# Antibody Fv variants against a Cyclophyllidea universal stress protein

Target, a universal stress protein from Cyclophyllidea: MTSEPPVSPRIIIMPVDDSPHCERAFNWYLKRAHRPEDKLILVHVIQPRYVSPPGGIVIEHAVTNKSSSTNERIEVGKQVLDKYAQKCKKANFIYETTLKADADPGKAIIQVGDDYFANLIVIASRGMSKARRTILGSASHYVVYHSGIPVLVVPPAKRSSASFEAEVEQAKKD

Starting Fv, numbered sequentially along its heavy (H:) and light (L:) chains: VH: QVQLQESGPGLVKPSQTLSLTCSFSGFSLTDPREGVGWIRQPSGKGLEWLAHINGDGGIYYNPSLKSRLTISKDTSKNQVSLKITSVTAADTAVYFCARGYRTIPVFDSWGQGTLVTVSS VL: DIQMTQSTSSLSASVGDRVTITCRASQSVGFNLNWYQQKPGKAVKLLIYWGRLLYSGVPSRFSGSGSGTDYTLTISSLQQEDFATYFCQQSKSLPYTFGQGTKLEIK

Predicted complex (target, then binder):
Amino acid sequence: MTSEPPVSPRIIIMPVDDSPHCERAFNWYLKRAHRPEDKLILVHVIQPRYVSPPGGIVIEHAVTNKSSSTNERIEVGKQVLDKYAQKCKKANFIYETTLKADADPGKAIIQVGDDYFANLIVIASRGMSKARRTILGSASHYVVYHSGIPVLVVPPAKRSSASFEAEVEQAKKD
Amino acid sequence: QVQLQESGPGLVKPSQTLSLTCSFSGFSLTDPREGVGWIRQPSGKGLEWLAHINGDGGIYYNPSLKSRLTISKDTSKNQVSLKITSVTAADTAVYFCARGYRTIPVFDSWGQGTLVTVSS
Amino acid sequence: DIQMTQSTSSLSASVGDRVTITCRASQSVGFNLNWYQQKPGKAVKLLIYWGRLLYSGVPSRFSGSGSGTDYTLTISSLQQEDFATYFCQQSKSLPYTFGQGTKLEIK
Repeated sequence: MTSEPPVSPRIIIMPVDDSPHCERAFNWYLKRAHRPEDKLILVHVIQPRYVSPPGGIVIEHAVTNKSSSTNERIEVGKQVLDKYAQKCKKANFIYETTLKADADPGKAIIQVGDDYFANLIVIASRGMSKARRTILGSASHYVVYHSGIPVLVVPPAKRSSASFEAEVEQAKKD
Repeated sequence: QVQLQESGPGLVKPSQTLSLTCSFSGFSLTDPREGVGWIRQPSGKGLEWLAHINGDGGIYYNPSLKSRLTISKDTSKNQVSLKITSVTAADTAVYFCARGYRTIPVFDSWGQGTLVTVSS
Repeated sequence: DIQMTQSTSSLSASVGDRVTITCRASQSVGFNLNWYQQKPGKAVKLLIYWGRLLYSGVPSRFSGSGSGTDYTLTISSLQQEDFATYFCQQSKSLPYTFGQGTKLEIK
């Protein structure tokens, strides 16, 4: 008989990798942002490494060799997703995992958001620290610029401005 | 208050095109997160999802029927239309439209349905 | 296609009973499972979405759960108005498929 406002369900995209930055972002979401009506989509993007001839024809030997390296990246990606799935189970979240292969992780993350009709992307400001080729470092810049939905960026650490600036300068040298 | 209502021809001859319209109120397809789907129920049988269209223009069809289905919207009139070509007796069913609430495809508000019979 | 199977087509129970309706998926759909109630002459109603979330206005005696490929709708204390047909539906991948339905009859 009570009149309650309708609860507004959310689909939240959370790109993850095996970095402490993603762990901070997840823990922040767990402690500060999670609602019982959220569905969390954990996404990991692997970058397949292959060489294609001009014209898009894929040579069978090169594909087979890349499949071995790509299979390792798939397995690591599954392990990352399993780690976060266990964290979601412990927290009693509603969640789903998805593994994507794409040369451009930022585009893949946005596509996942579109595919799931997501309401929000929660992303760490960096993935594996100091590497611009990590799935989340350069990806977070791309996602913030190109997303058609709100993006929440969780910073790497609560540090003084001086400490943050020193870390930024070190990342530039790496 | 969300309401949906289906309208259709009632009787359609085999090989013709079945045209259905869903008129709705209480939400608008100007919101890209809203959507309307079509589901049918043959007599004494279960429910079959047919198609869905979103406010952002995304269109999704049941692959088994895709070649015969066309879904469209008129956002200003709050209407969604479904056409099914080359109908047979197997297309006889009650046809429902429903809102896909916030995330497709959770259908949280349904019309009462309209019976379409395919008969000579 | 992901097949949803409700192996029990009809189930009889008395007011006050705890009733469980089962739905099996041909592969896991995780939390992408919804439950609907259909009564003759009335609009279909959403009861449970995303596996366990209670839709607005649905009595708390309804609950949903799942393990592996098995999913259940539970009515903790059956009421006379719960006489209806119940459908599960997966929302993981196209085409979005429904179970065949379980008709709940009140003794």

Every structure and binding outcome described here came from computational prediction, not measurement.

## The light-chain loops

The first variant carried L:Asn32→Pro and L:Arg52→Gly, and its predicted affinity fell sharply. In the parent, L:Asn32 hydrogen-bonded to target Lys39 and Glu96, while L:Arg52 hydrogen-bonded to target Asn92, including its backbone, and lay against Ile94. The variant had no reliable binding pose. Neither new side chain could supply those bonds, and both proline and glycine can disturb a loop, so either mutation might have been responsible.

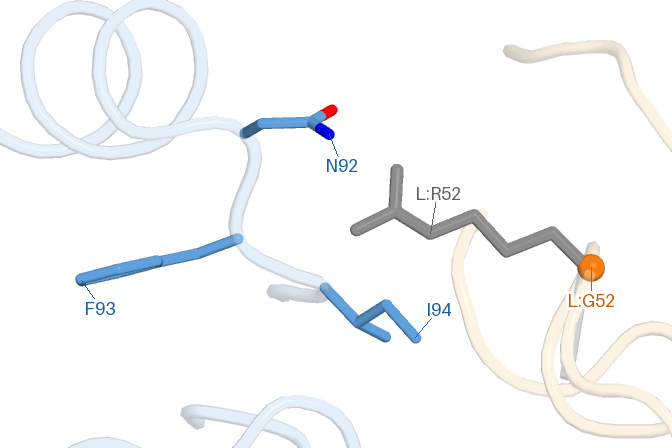
L:Arg52→Gly laid onto the parent's pose near target Asn92, Phe93 and Ile94, with the old side chain gray, the new one orange and the target blue. Throughout, dashed lines are the polar contacts of just the one model drawn; a bond that most other predictions lack is treated as absent in the text.

Given L:Trp50→His, expected binding was greatly diminished. This CDR-L2 tryptophan had contacted target Pro9, Ile11, Lys39 and Ile94, and with histidine the complex could not be modelled convincingly. The smaller, more polar ring probably could not span the largely hydrophobic patch that the indole covered.

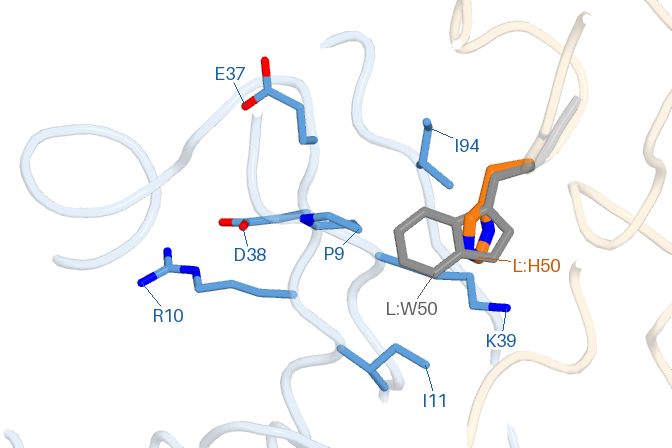
L:Trp50→His laid onto the parent's pose, among target residues including Pro9, Ile11, Lys39 and Ile94.

## The heavy-chain loops and their light-chain neighbors

H:Glu34→Trp in CDR-H1 was likely a major setback. The glutamate had no persistent target contact, so lost contacts did not explain why the pose became uncertain. A bulky indole may have crowded the neighboring loops.

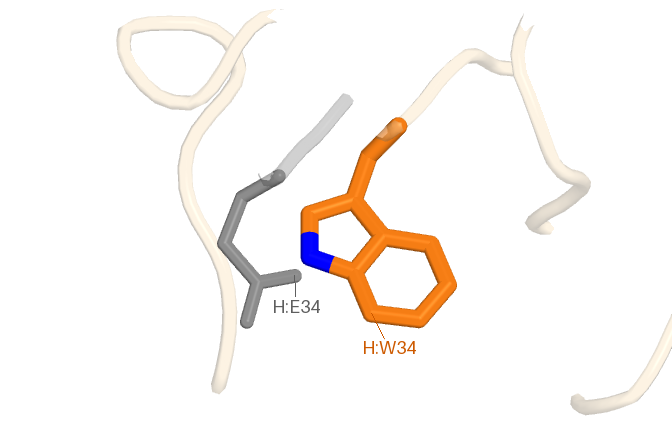
H:Glu34→Trp, with no target residue close enough to be drawn.

When the binder carried H:Tyr101→Arg and L:Phe31→Tyr, its predicted affinity dropped steeply. H:Tyr101 in CDR-H3 had rested on target Pro9, and L:Phe31 in CDR-L1 on target Ile94 and Tyr95. No trustworthy pose remained. Both mutations added polarity at hydrophobic contacts, a plausible cost, though their effects could not be separated.

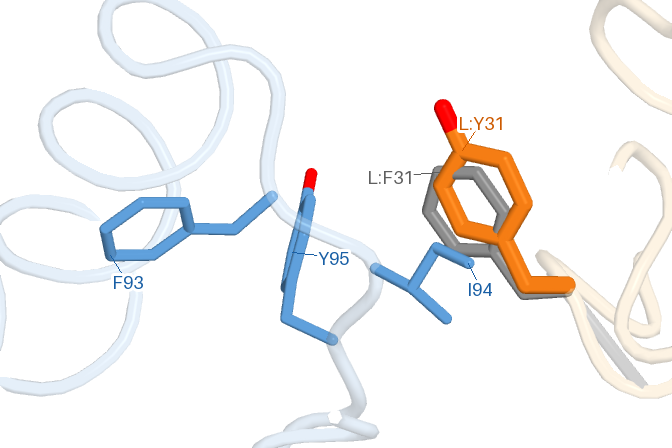
L:Phe31→Tyr laid onto the parent's pose beside target Phe93, Ile94 and Tyr95.

With H:Arg102→Gln and L:Asn32→Glu, binding was expected to be much weaker. The arginine had hydrogen-bonded to target Ser8, and the asparagine to target Lys39 and Glu96. The variant could not be placed with confidence. Glutamate might have suited Lys39, but it lacks asparagine's hydrogen-bond donor and could have repelled Glu96. Glutamine, meanwhile, gave up arginine's reach and charge.

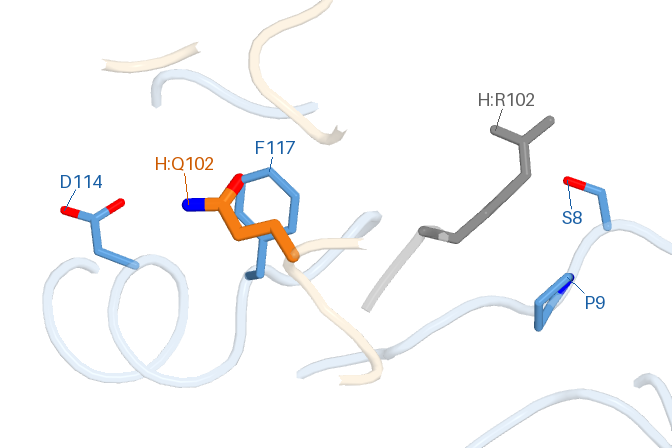
H:Arg102→Gln laid onto the parent's pose near target Ser8, Pro9, Asp114 and Phe117.

H:Thr103→Ala with L:Gly51→Ala was likely an improvement, and this variant became the parent. The CDR-H3 threonine had only grazed target Ile11 and Phe117, whereas alanine settled against Phe117, perhaps because a small nonpolar side chain fitted the ring better. Neither L:Gly51 nor L:Ala51 made lasting contact, although alanine may have stiffened CDR-L2. Either mutation could have supplied the gain.

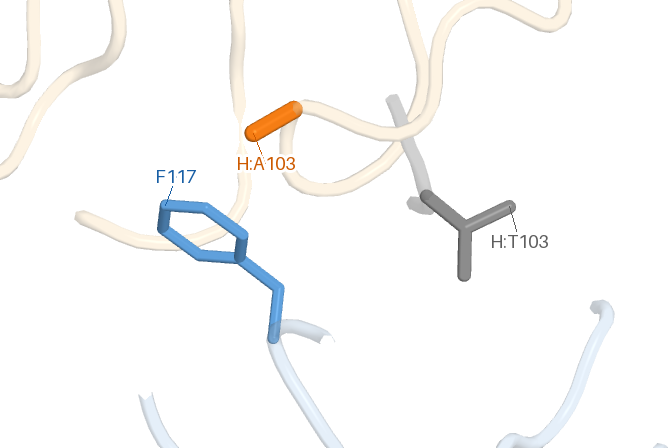
H:Thr103→Ala beside target Phe117, with the old binder laid onto the new pose.

## CDR-L2 and CDR-H2

With L:Ser56→Phe in the binder, predicted affinity held steady, and the parent was kept. Serine had touched target Pro6, and phenylalanine reached Glu4 and Pro5 as well. This N-terminal stretch may have been too mobile to reward the extra coverage.

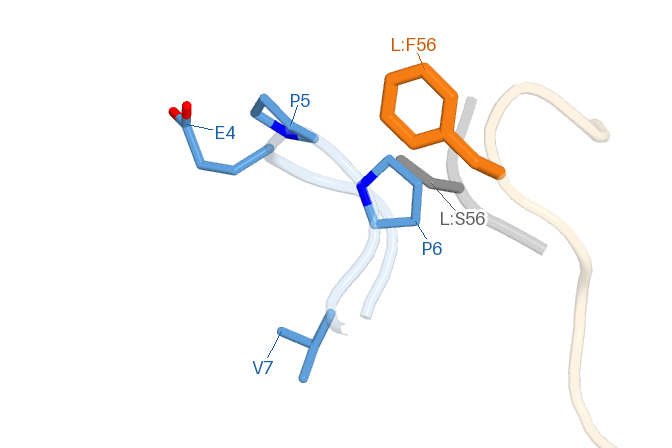
L:Ser56→Phe beside target Glu4, Pro5, Pro6 and Val7.

Given H:Tyr60→His and L:Arg52→Lys, expected binding was essentially unaltered, and neither mutation was carried forward. Histidine lost the CDR-H2 tyrosine's contact with target Phe117. Lysine no longer packed against target Asn92, but it preserved the hydrogen bonds to that residue and the contact with Ile94. Another long, positive donor thus seemed acceptable there, unless opposing effects had cancelled.

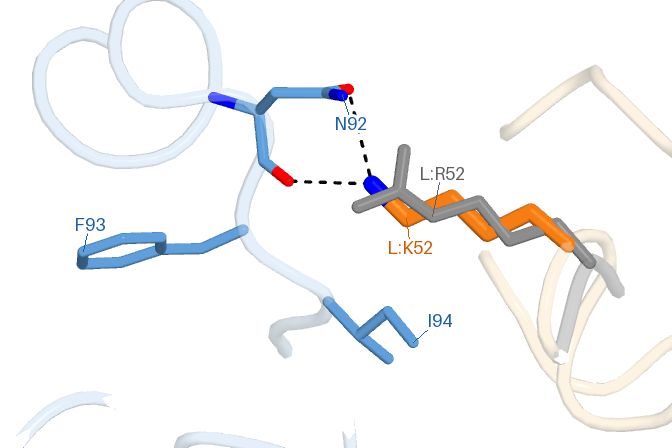
L:Arg52→Lys beside target Asn92, Phe93 and Ile94.

## H:Arg102 and the light-chain aromatics

H:Arg102→Phe was likely a severe setback. In the current parent, this arginine hydrogen-bonded to the backbone of target Ala118. A phenyl ring cannot donate such a bond, and the variant found no dependable pose. Because this mutation came alone, it suggested that arginine's charge, reach or bonding mattered in its own right.

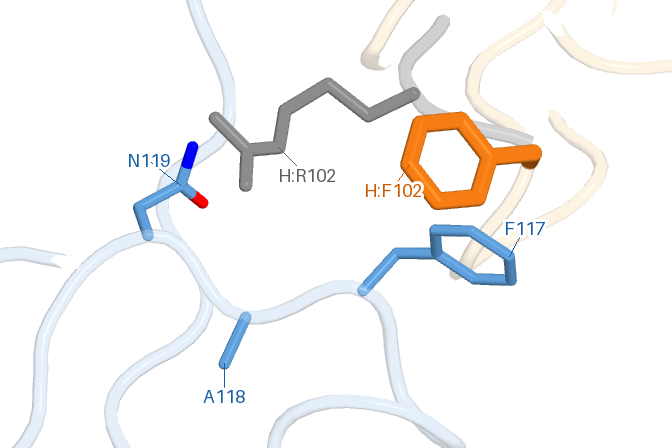
H:Arg102→Phe laid onto the parent's pose near target Phe117, Ala118 and Asn119.

A binder carrying L:Phe31→Ile and L:Tyr49→His was predicted to lose much of its affinity. L:Phe31 had covered target Ile94 and Tyr95, and the framework residue L:Tyr49 had leaned on target Pro9. The variant's placement was uncertain. Branched isoleucine lacks a flat face, and histidine offers proline a smaller ring, so either contact could have suffered.

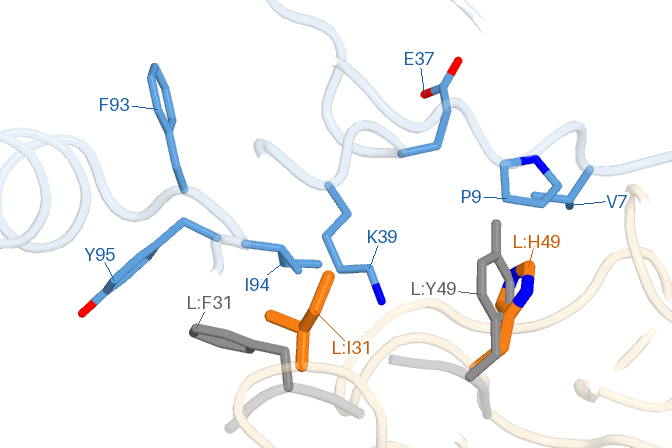
L:Phe31→Ile and L:Tyr49→His laid onto the parent's pose, among target residues including Pro9, Lys39, Ile94 and Tyr95.

Given H:Arg102→Asn and L:Tyr49→Trp, modelled binding was strongly diminished. The parent's contacts with the target Ala118 backbone and Pro9 gave way to a poorly defined complex. Asparagine was probably too short to stand in for arginine, and tryptophan may have been too large, though this pair could not show whether it did any harm.

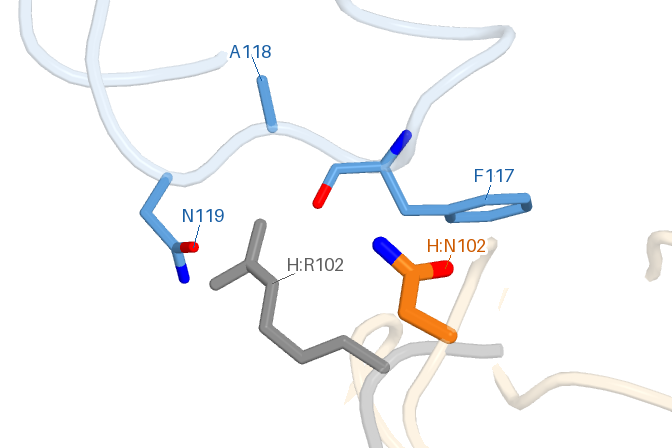
H:Arg102→Asn laid onto the parent's pose near target Phe117, Ala118 and Asn119.

## CDR-H3 and the surrounding loops

H:Pro105→Arg was likely a large improvement, and it was carried forward. Proline had made no consistent contact, and arginine only brushed target Tyr116. The pose shifted, however, bringing H:Arg33 onto target Phe117, H:Tyr101 onto Pro6 and H:Ile104 onto Pro9. Removing proline's backbone constraint may have let CDR-H3 seat differently, with much of the benefit arising away from the mutated site.

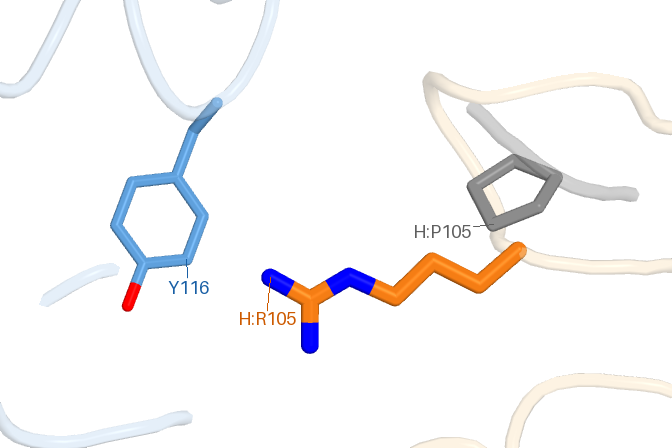
H:Pro105→Arg beside target Tyr116.

When the binder carried H:Gly35→Ala, H:Ile104→Leu and L:Tyr96→Trp, its predicted affinity rose, making it the new parent. Leucine kept isoleucine's contact with target Pro9, while the CDR-H1 and CDR-L3 sites had no stable contact before or after. The pose moved again, so that H:Tyr101 left target Pro6, and L:Tyr49 and L:Tyr55 left target Val7. These changes did not explain the gain. Better packing within the Fv was possible, but no single mutation could be credited.

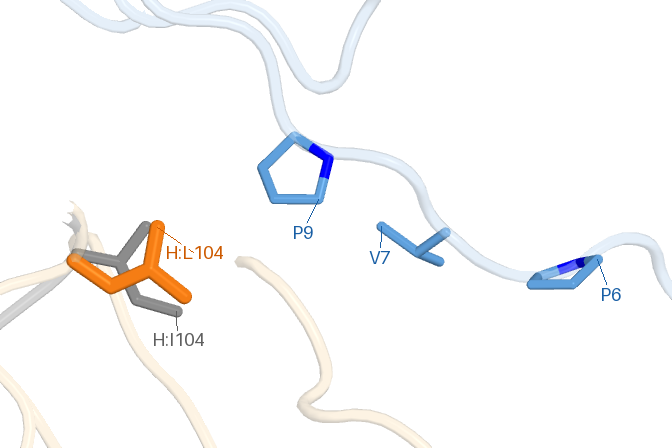
H:Ile104→Leu beside target Pro6, Val7 and Pro9.

With H:Arg102→Tyr and L:Phe31→Leu, expected binding was far poorer, and the parent stayed. H:Arg102 had by now come to lie against target Phe117, and L:Phe31 still met target Ile94 and Tyr95. No credible pose emerged for the variant. Tyrosine removed a positive charge beside an aromatic ring, while leucine preserved hydrophobicity but not shape, and either could have mattered.

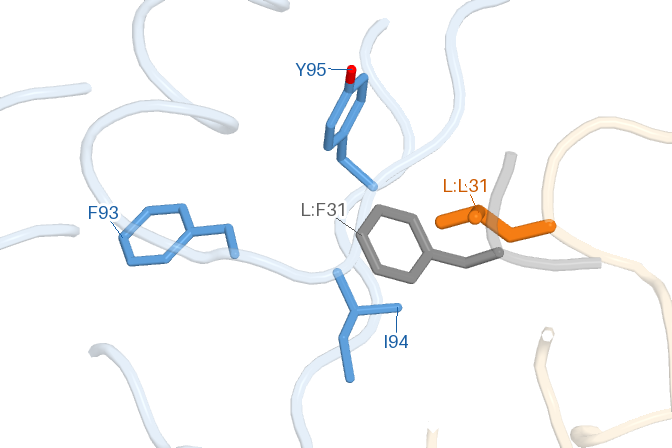
L:Phe31→Leu beside target Phe93, Ile94 and Tyr95.

## The whole interface

The best design combined H:Gly35→Ala, H:Thr103→Ala, H:Ile104→Leu, H:Pro105→Arg, L:Gly51→Ala and L:Tyr96→Trp. It had a confidently modelled interface and was predicted to bind far better than the start.

Its sequence: VH: QVQLQESGPGLVKPSQTLSLTCSFSGFSLTDPREAVGWIRQPSGKGLEWLAHINGDGGIYYNPSLKSRLTISKDTSKNQVSLKITSVTAADTAVYFCARGYRALRVFDSWGQGTLVTVSS VL: DIQMTQSTSSLSASVGDRVTITCRASQSVGFNLNWYQQKPGKAVKLLIYWARLLYSGVPSRFSGSGSGTDYTLTISSLQQEDFATYFCQQSKSLPWTFGQGTKLEIK

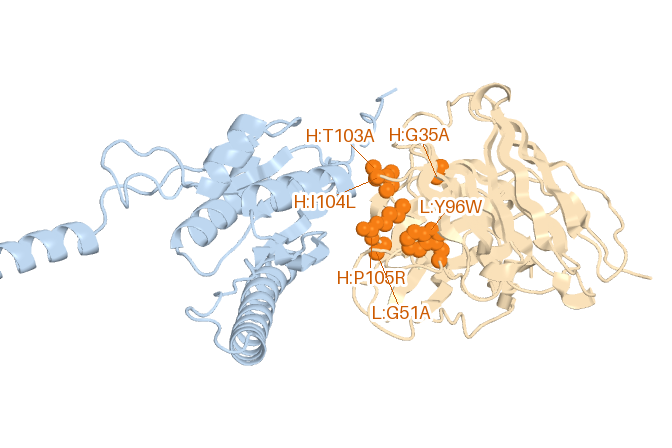
The whole final complex, with the target pale blue, the binder pale orange and side chains that differ from the start as orange spheres.

On the light chain, the predictions favored broad hydrophobic cover for the target patch around Pro9, Ile11 and Ile94. L:Trp50 had the clearest individual support, accompanied by L:Phe31, L:Tyr49 and L:Leu53. Hydrogen-bonding side chains bordered them, with L:Asn32 meeting target Lys39 and L:Arg52, for which lysine appeared tolerable, meeting target Asn92.

On the heavy chain, the favored arrangement put H:Arg33, H:Arg102 and a small H:Ala103 around target Phe117, with aliphatic H:Leu104 on target Pro9. H:Arg105 was strongly preferred to proline, and in the final model it formed a salt bridge with target Glu96, despite the like charge of target Lys39 nearby.

The predictions disfavored histidine in place of L:Trp50, tryptophan in place of H:Glu34, and every variant that replaced H:Arg102. Variants altering L:Phe31, L:Asn32 or L:Tyr49 also fared badly, though always with a second mutation present. Extra contact with the target's N-terminal stretch brought no predicted benefit.